# Mutating a nanobody against a DUF3806 domain-containing protein

Target, a DUF3806 domain-containing protein from Pseudomonadota: MEDRIKANAELVRRVALENMHVEVAYDLDGVRWLDGFIDRQRGEATDEVKRQLATTLGSYLGECIRHTYGGEWIQDPEYGWSVRINGGFSVFPFNKVQKQLADDEGESVLSLFTTIEPLLANAGMSAAPKRPWWKFW

Starting nanobody, numbered sequentially along its chain: EVQLVESGGGLVQPGGSLRLSCTASGMGFRIKKMGWYRQAPGNQRELAATISSGGILTYADSVKGRFTISRDKNTVYLQMNSLKPEDTAVYYCHLLALLFGRVEVLYWGQGTQVTVSS

The two are predicted to dock like this:
């Protein structure tokens, strides 16, 4: 499950290198590439292709977040797969990719990625619990 | 910056009642969903109840008919009636927020102990 997510993220990197001649890592520059790639795909892709892209590209985005900010993949029966980040909050990379692929205004994987650092700074100013309450499942 | 302030909880006898509350505060967010998860010692965390911004309610089967979730602006309430020892758990408020119209973030409260014991 999580292993499949990591394998899908590596698949994105391999396809980018082999088919598009772009070398991407799990970092901000990778997310900048991803942002542009999604924008180029969303006008022409069918709904089925968009669902498949959301699975692989969302995995890649989540790995970029984990490698940059720390965190872990969590599956929640109510909310689905998320990345829980230190500081007691979670973000939803699959949903963000899906919205940017389907969407119009304002949806951006880059926007999600760059919003995390300010959120971590604010969470760090809050009193930390003695035990981590954000451990679920 | 978003913060959740929880209150309520405590020790009650079986058949008793408690009311939990949770207020979301901060700027630049809209509430999409709020509610409670609960976790008993040694168990997985489970959803107890949620309320969406559109007023859609969800309850776990184990609490239907006994728990009522409601919302007034940025405060959500969980009325817990006919409490059973099985309801003993830490109750965690949660908030699915939309920040600045763009970013969905799930926040969790510190948790509130509820103990039902004879």
């Amino acid at each position: 499950m999580e292993d499949r997510i990591k394998a899908n993220a590596e698949l994105v990197r391999r396809v980018a290198l082999e088919n598009m001649h772009v070398e991407v890592a799990y970092d901000l520059d990778g997310v900048r590439w991803l942002d542009g790639f999604i924008d180029r795909q969303r006008g022409e892709a069918t709904d089925e292709v968009k669902r498949q892209l959301a699975t692989t590209l969302g995995s890649y985005l989540g790995e970029c977040i984990r490698h940059t900010y720390g965190g872990e993949w969590i599956q929640d029966p109510e909310y689905g797969w998320s990345v829980r980040i230190n500081g007691g909050f979670s973000v939803f990379p699959f949903n963000k990719v899906q919205k940017q692929l389907a969407d119009d205004e304002g949806e951006s994987v880059l926007s999600l990625f760059t919003t995390i650092e300010p959120l971590l700074a604010n969470a760090g100013m809050s009193a930390a619990p003695k035990r981590p309450w954000w451990k679920f499942w | 910056e978003v913060q959740l302030v929880e209150s309520g909880g405590g020790l009650v006898q079986p058949g008793g009642s408690l009311r939990l509350s949770c207020t979301a505060s901060g700027m630049g967010f809209r509430i999409k969903k709020m509610g409670w998860y609960r976790q008993a010692p040694g168990n997985q965390r489970e959803l107890a109840a949620t309320i969406s911004s559109g007023g859609i309610l969800t309850y776990a089967d184990s609490v239907k008919g006994r728990f009522t979730i409601s919302r007034d602006k940025n405060t959500v309430y969980l009325q817990m009636n006919s409490l059973k020892p099985e309801d003993t758990a830490v109750y965690y408020c949660h908030l699915l927020a939309l920040l600045f119209g763009r970013v969905e973030v799930l926040y969790w409260g510190q948790g509130t102990q509820v103990t039902v014991s004879s």

All structures and outcomes here are computed, not measured, so every statement about binding is a prediction.

## Phe100Tyr

The nanobody's Phe100, in CDR3, has no steady contact with the target. What does adding a hydroxyl to its ring do?

The mutant ranks better and becomes the parent sequence. Tyr100 makes no steady contact either, so the contacts do not explain the gain.

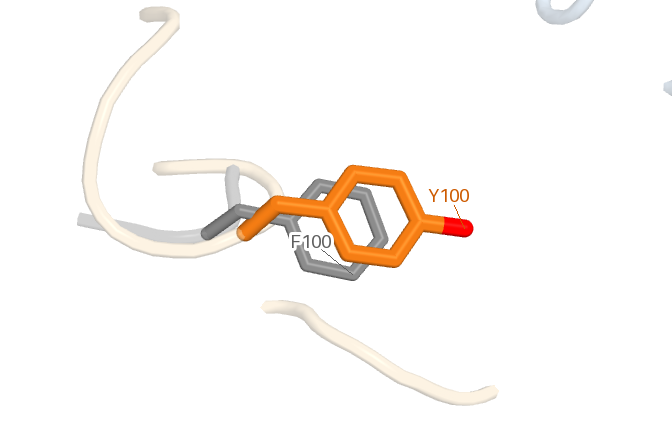
Phe100Tyr, with the old side chain gray and the new one orange; target residues, blue in these close-ups, are too distant to appear here. In every panel, a dashed line is a polar contact in that particular model; the text follows the consensus of the predictions, so the two can differ.

## Val103Thr

Val103 of CDR3 packs against the target's helical Leu112 and Thr115. Can a polar residue of similar shape stand in?

The ranking is about the same, and valine stays. Thr103 only grazes target Lys96 and Leu112, which suggests that close packing here contributes little.

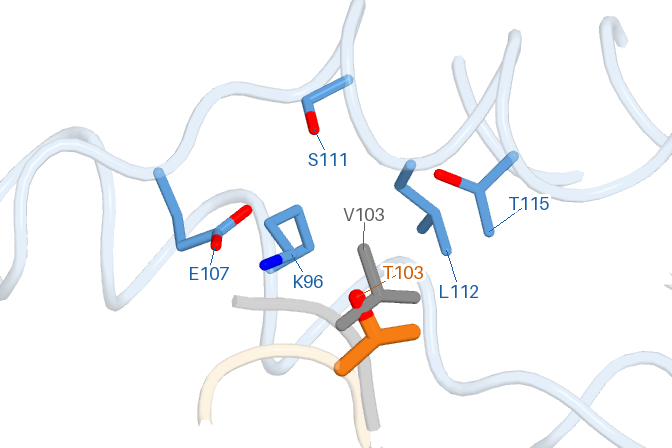
Val103Thr beside target Lys96, Leu112 and Thr115.

## Leu106Ser

In CDR3, Leu106 lies against target Tyr79 and Phe92 and forms a backbone-to-backbone hydrogen bond with Ser90, in a target strand. How does a small, polar serine fare?

It ranks worse and is dropped. Ser106 keeps the backbone bond and Phe92 but loses Tyr79. The nanobody's Tyr37 gains target Pro77 while losing its hydrogen bond to Asp76, and nanobody Lys33 and His94 each lose an interaction with Tyr79. Leucine probably helps seat that aromatic ring.

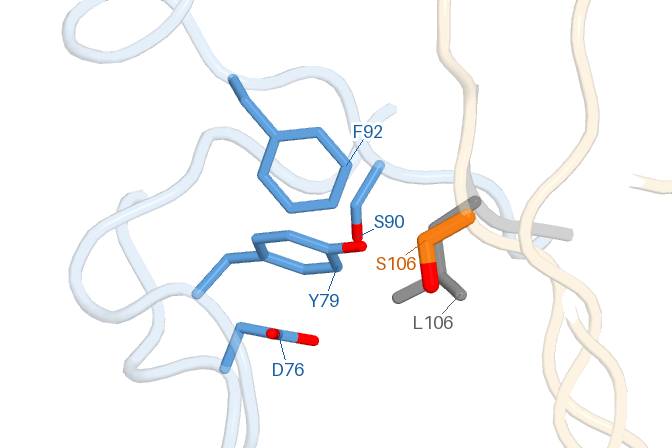
Leu106Ser with target Asp76, Tyr79, Ser90 and Phe92.

## Leu99Arg

Leu99, another CDR3 residue, rests on Leu119 in a target helix. What happens when a charged arginine replaces it?

The calculation favors the mutant, which becomes the parent sequence. Arg99 still packs on Leu119, plausibly through its hydrocarbon stem. Nanobody Tyr100 now reaches target Pro118 and Leu119, and Tyr37 meets target Pro77. With no new salt bridge, the gain may come from better seating of the loop.

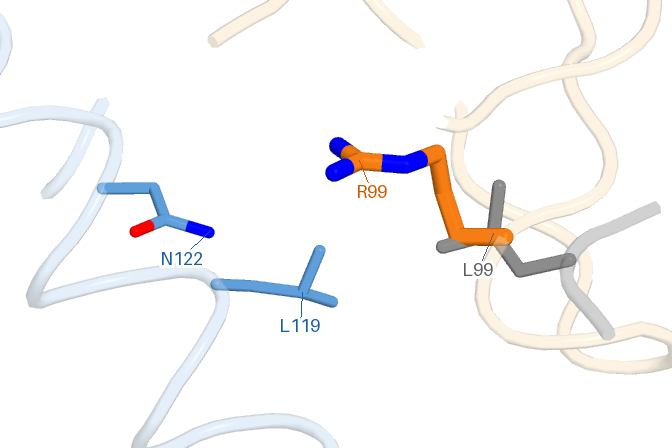
Leu99Arg near target Leu119 and Asn122.

## His94Asn

His94, at the base of CDR3, packs against the target's loop residue Tyr79. Asparagine is also polar but has no ring; how does it compare?

The mutant ranks far worse, and histidine stays. The model cannot place this nanobody with confidence, so no new contacts can be read. Ring packing against Tyr79 may be what asparagine cannot supply.

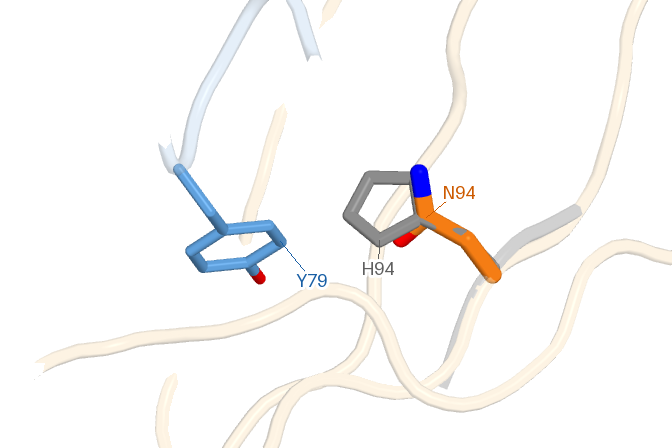
His94Asn laid onto the parent's pose, beside target Tyr79.

## Glu104Asp

CDR3's Glu104 forms a salt bridge with Lys99 on a target helix. Does shortening the acid by one carbon matter?

This mutant ranks better and is the new parent sequence. Asp104 keeps the salt bridge, while nanobody Arg102 loses a hydrogen bond to the backbone of target Glu105. A shorter acid may give up less flexibility on pairing, though the contacts alone do not explain the improvement.

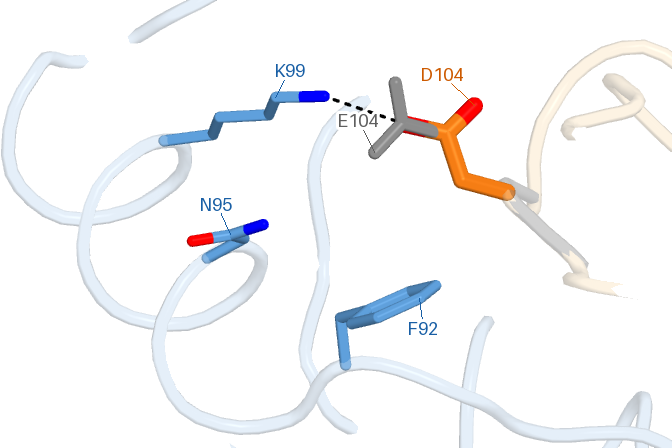
Glu104Asp with target Phe92, Asn95 and Lys99.

## Val105Ala

The nanobody's Val105, in CDR3, sits against Phe89 on a target strand. What follows from trimming it to alanine?

The calculation strongly disfavors the mutation, so valine remains. Ala105 only brushes Phe89 and Ser90. Nanobody Tyr100 loses target Thr115 and Pro118, and Tyr37 stops packing on target Asp76. Valine seems to supply a fit on which other contacts depend.

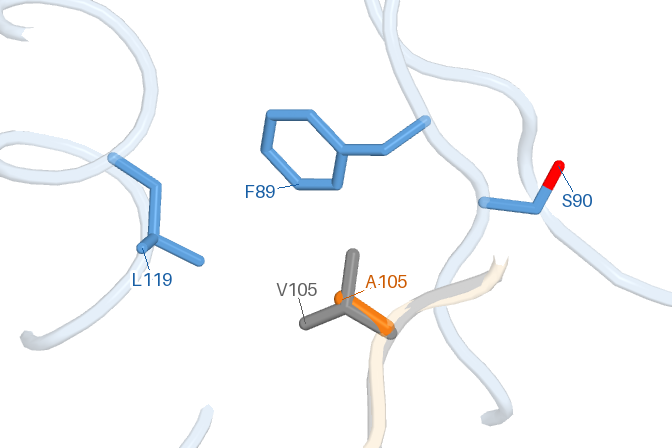
Val105Ala among target Phe89, Ser90 and Leu119.

## Leu106Ile

In the parent sequence, Leu106 packs on target Tyr79, Ser90 and Phe92 and holds the backbone bond to Ser90. How does its isomer do?

Isoleucine ranks far worse and is discarded. It keeps both aromatic contacts and the backbone bond, but not the packing on Ser90. Nanobody Tyr37 trades target Asp76 for a hydrogen bond to Glu78, Trp108 gains target Pro77, and Lys33 loses Tyr79. Branching nearer the backbone apparently rearranges the neighbors, so shape matters as well as hydrophobicity.

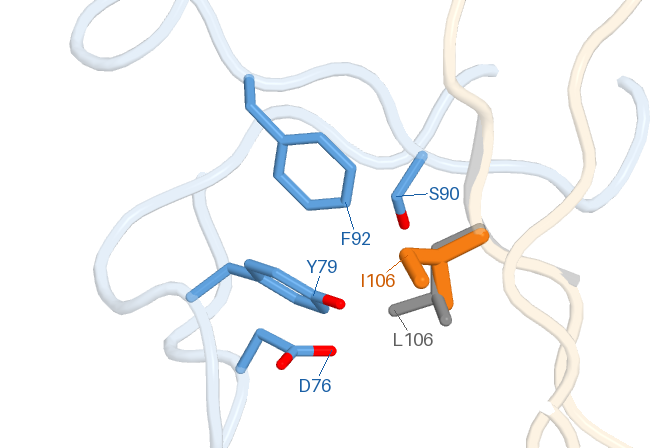
Leu106Ile with target Asp76, Tyr79, Ser90 and Phe92.

## Tyr107Thr

Tyr107, at the end of CDR3, also packs on target Phe89. What if threonine supplies a hydroxyl without the ring?

The mutant ranks far worse, leaving the parent sequence unchanged. Thr107 hardly reaches Phe89, and the pose shifts. Nanobody Arg45 and Trp108 pick up target Trp133, while contacts with target Pro77, Glu78 and Tyr79 are lost. Tyrosine's fit against Phe89 likely helps orient the nanobody.

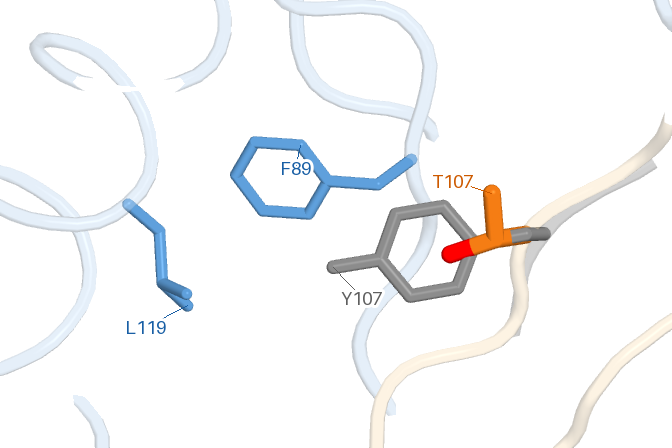
Tyr107Thr near target Phe89 and Leu119.

## Leu106Met

Methionine offers a flexible, unbranched alternative to the nanobody's Leu106, which touches target Tyr79, Ser90 and Phe92. How does it rank?

It ranks worse, and leucine is retained. Met106 keeps both rings and the backbone bond but no longer packs on Ser90. Nanobody Tyr37 swaps target Pro77 for Tyr79, Leu96 loses Tyr79, and Trp108 loses target Arg84. Again, leucine's particular shape seems to suit the surrounding packing.

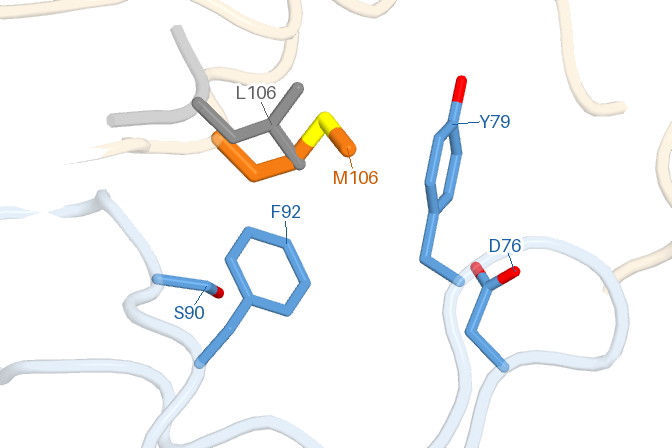
Leu106Met with target Asp76, Tyr79, Ser90 and Phe92.

## Asp104Tyr

The nanobody's Asp104 pairs with target Lys99. What comes of exchanging its charge for a large aromatic ring?

The calculation disfavors the exchange, and aspartate stays. Tyr104 only skims target Ser90, Val91, Phe92, Asn95 and Lys99. Nanobody Lys32 is no longer near the like-charged Lys99, but that relief apparently cannot make up for the lost salt bridge.

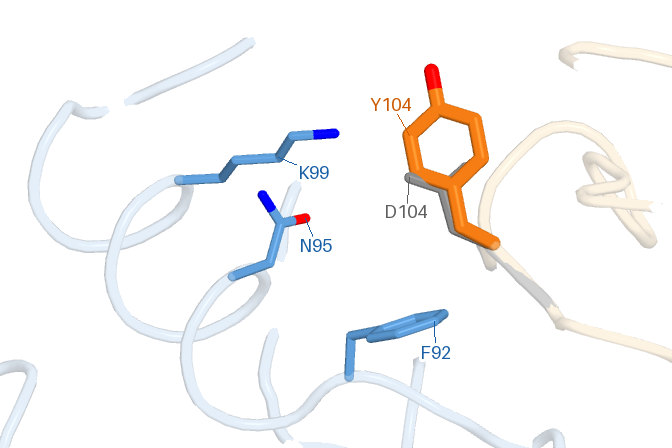
Asp104Tyr with target Phe92, Asn95 and Lys99.

## Tyr100Gly

By now, the nanobody's Tyr100 lies on target Thr115, Pro118 and Leu119 and hydrogen-bonds to Asn122. What does removing the side chain do?

The mutant ranks worse and is set aside. Gly100 has no steady contact, although nanobody Arg102 gains target Gly106 and Val105 gains target Leu119. Losing the ring's cover of this helical patch and its hydrogen bond is the likely cost; glycine may also loosen the loop.

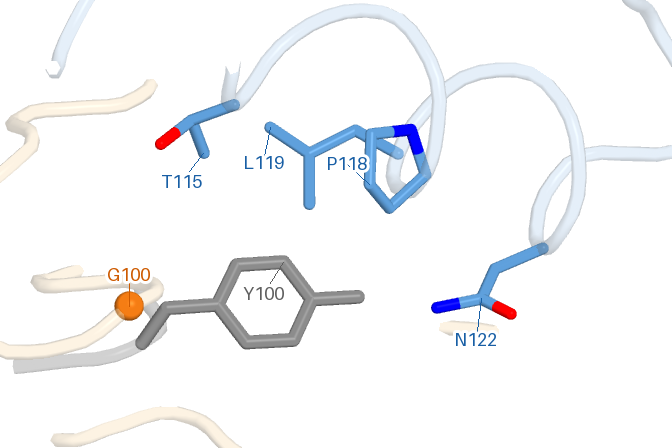
Tyr100Gly beside target Thr115, Pro118, Leu119 and Asn122.

## Tyr107Trp

The nanobody's Tyr107 leans on target Phe89. How does a larger aromatic side chain compare?

Tryptophan ranks far worse, so tyrosine is kept. Trp107 still packs on Phe89, and the contacts do not account for the drop. Aromatic character alone appears insufficient here.

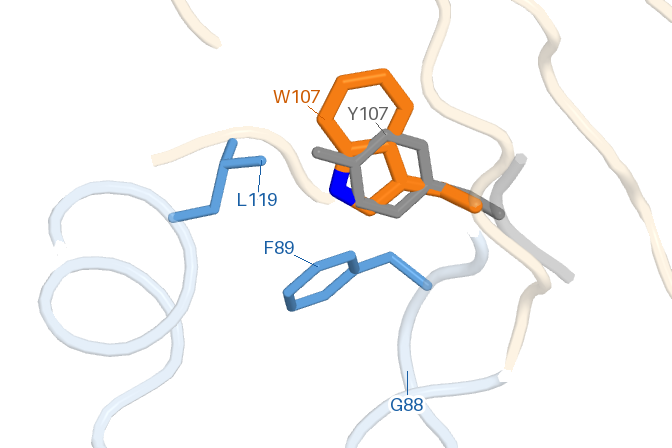
Tyr107Trp with target Gly88, Phe89 and Leu119.

## Leu57Ile

Leu57, in CDR2, makes no steady contact with the target. Does moving its branch have an effect?

The calculation finds little difference, and the parent sequence stands. Ile57 makes no steady contact either, consistent with a position outside the interface.

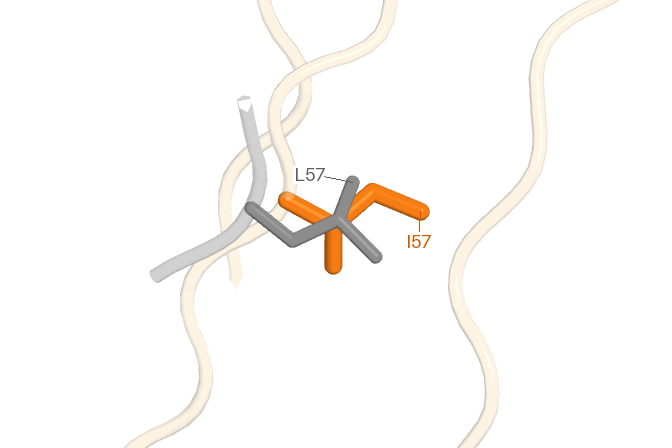
Leu57Ile, with no target residue close enough to be drawn.

## Val105Phe

The nanobody's Val105 touches target Phe89. What happens with a much larger hydrophobic residue in its place?

The mutant ranks far worse and is not kept. Phe105 reaches target Phe89, Val91 and Leu119, and nanobody Arg102 gains bonds to target Glu105 and Glu107. However, nanobody Arg99 loses Leu119, and Tyr100 loses target Pro118 and Asn122. The ring probably crowds its neighbors off the helix; together with alanine, this points to a valine-sized space.

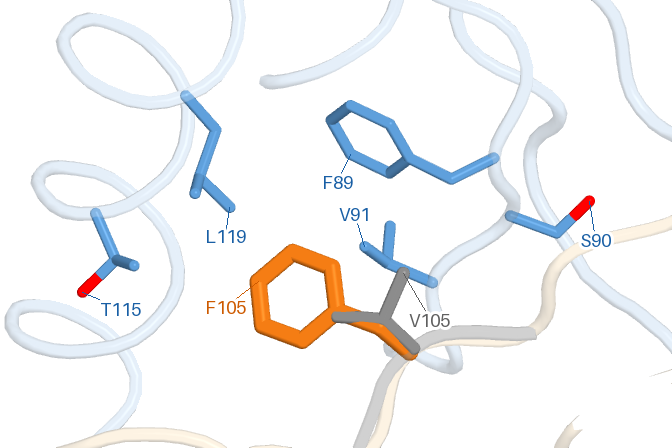
Val105Phe among target Phe89, Ser90, Val91, Thr115 and Leu119.

## Leu96Gln

CDR3's Leu96 packs against target Tyr79 and Phe92. How does a polar amide of similar bulk fare?

It is strongly disfavored by the calculation, and leucine stays. No reliable pose emerges. Putting an amide against two aromatic rings probably sacrifices hydrophobic packing without offering good hydrogen-bond partners.

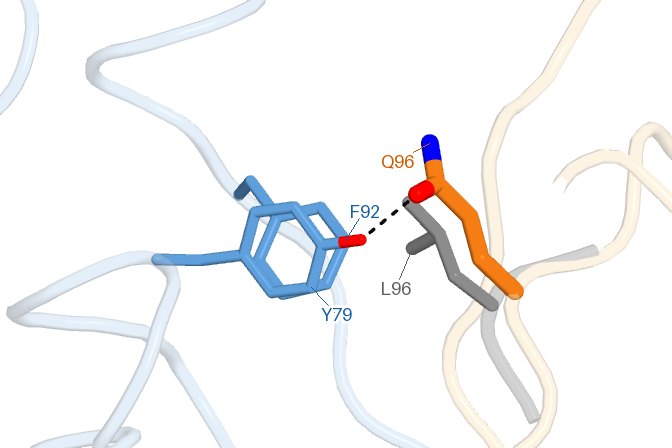
Leu96Gln beside target Tyr79 and Phe92.

## Tyr107Arg

Arginine can lie flat against an aromatic ring. Can it take over from the nanobody's Tyr107 on target Phe89?

This mutant ranks far worse and is dropped. Arg107 makes only glancing contact with target Gly87, Gly88, Phe89 and Ala123. Nanobody Leu47 loses target Glu78, and Trp108 loses target Arg84. With smaller, larger and charged replacements all disfavored, the site seems to select tyrosine's particular shape.

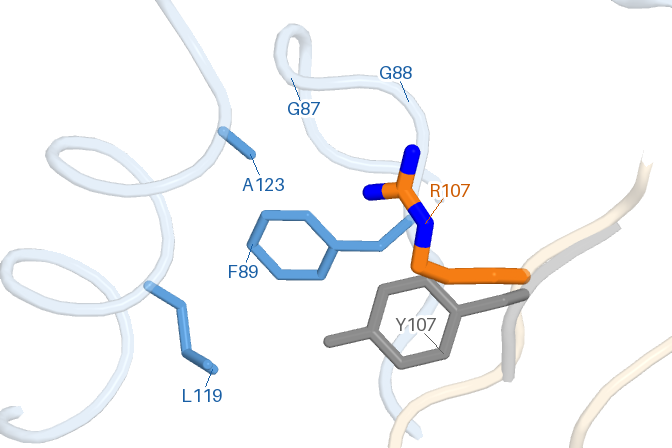
Tyr107Arg with target Gly87, Gly88, Phe89, Leu119 and Ala123.

## Arg102Pro

Arg102 of CDR3 has a backbone hydrogen bond to target Lys96 and another hydrogen bond to Ser111. What does a rigid proline do here?

Proline ranks worse, so arginine remains. The Lys96 bond survives, but the Ser111 bond disappears. That loss, or proline's restriction of the loop, may explain the result.

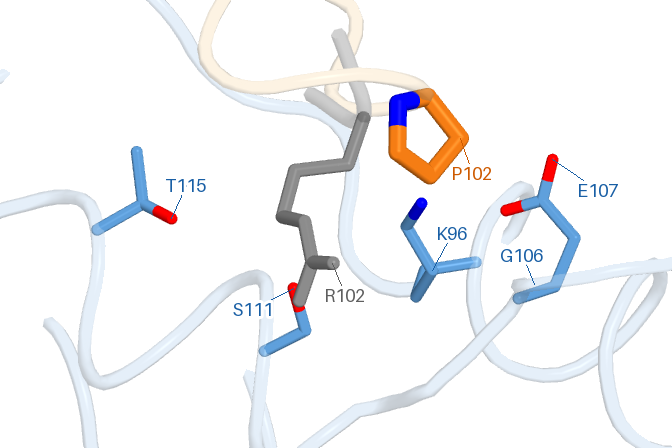
Arg102Pro near target Lys96, Gly106, Glu107, Ser111 and Thr115.

## The resulting nanobody

The best design carries Leu99Arg, Phe100Tyr and Glu104Asp. It ranks far better than the starting nanobody, and its interface is predicted with confidence.

Final sequence: EVQLVESGGGLVQPGGSLRLSCTASGMGFRIKKMGWYRQAPGNQRELAATISSGGILTYADSVKGRFTISRDKNTVYLQMNSLKPEDTAVYYCHLLALRYGRVDVLYWGQGTQVTVSS

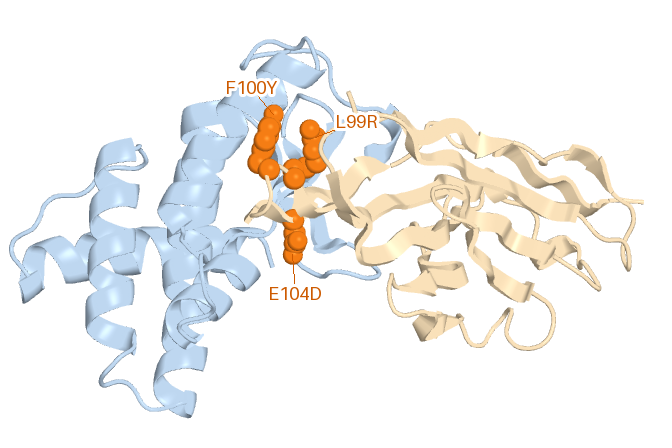
The whole complex, with the target pale blue, the nanobody pale orange and the mutated side chains as orange spheres.

## What the predictions favor for this target

The predicted interface rests mainly on CDR3 fitting three target aromatics. At Tyr79 and Phe92, the calculation favors the nanobody's His94 ring and the hydrophobic Leu96 and Leu106, the last also pairing its backbone with target Ser90. At target Phe89, it favors a compact Val105 and a tyrosine at 107. Every replacement tried at these five positions ranks worse or far worse.

The gains lie beside this core. The predictions favor an acid at nanobody position 104, preferably aspartate, facing target Lys99. Along the target helix from Thr115 to Asn122, they favor arginine at 99 and tyrosine at 100, which can both pack and hydrogen-bond. Arg102, bonding to target Ser111, is preferred over proline, while positions 57 and 103 tolerate the conservative mutations tried.

The predictions argue against removing the charge at 104, stripping the side chain at 100, making 96 polar, or resizing 105 and 107. Even an isomer can be strongly disfavored in the core, and extra contacts there are no gain if they displace those of neighboring residues.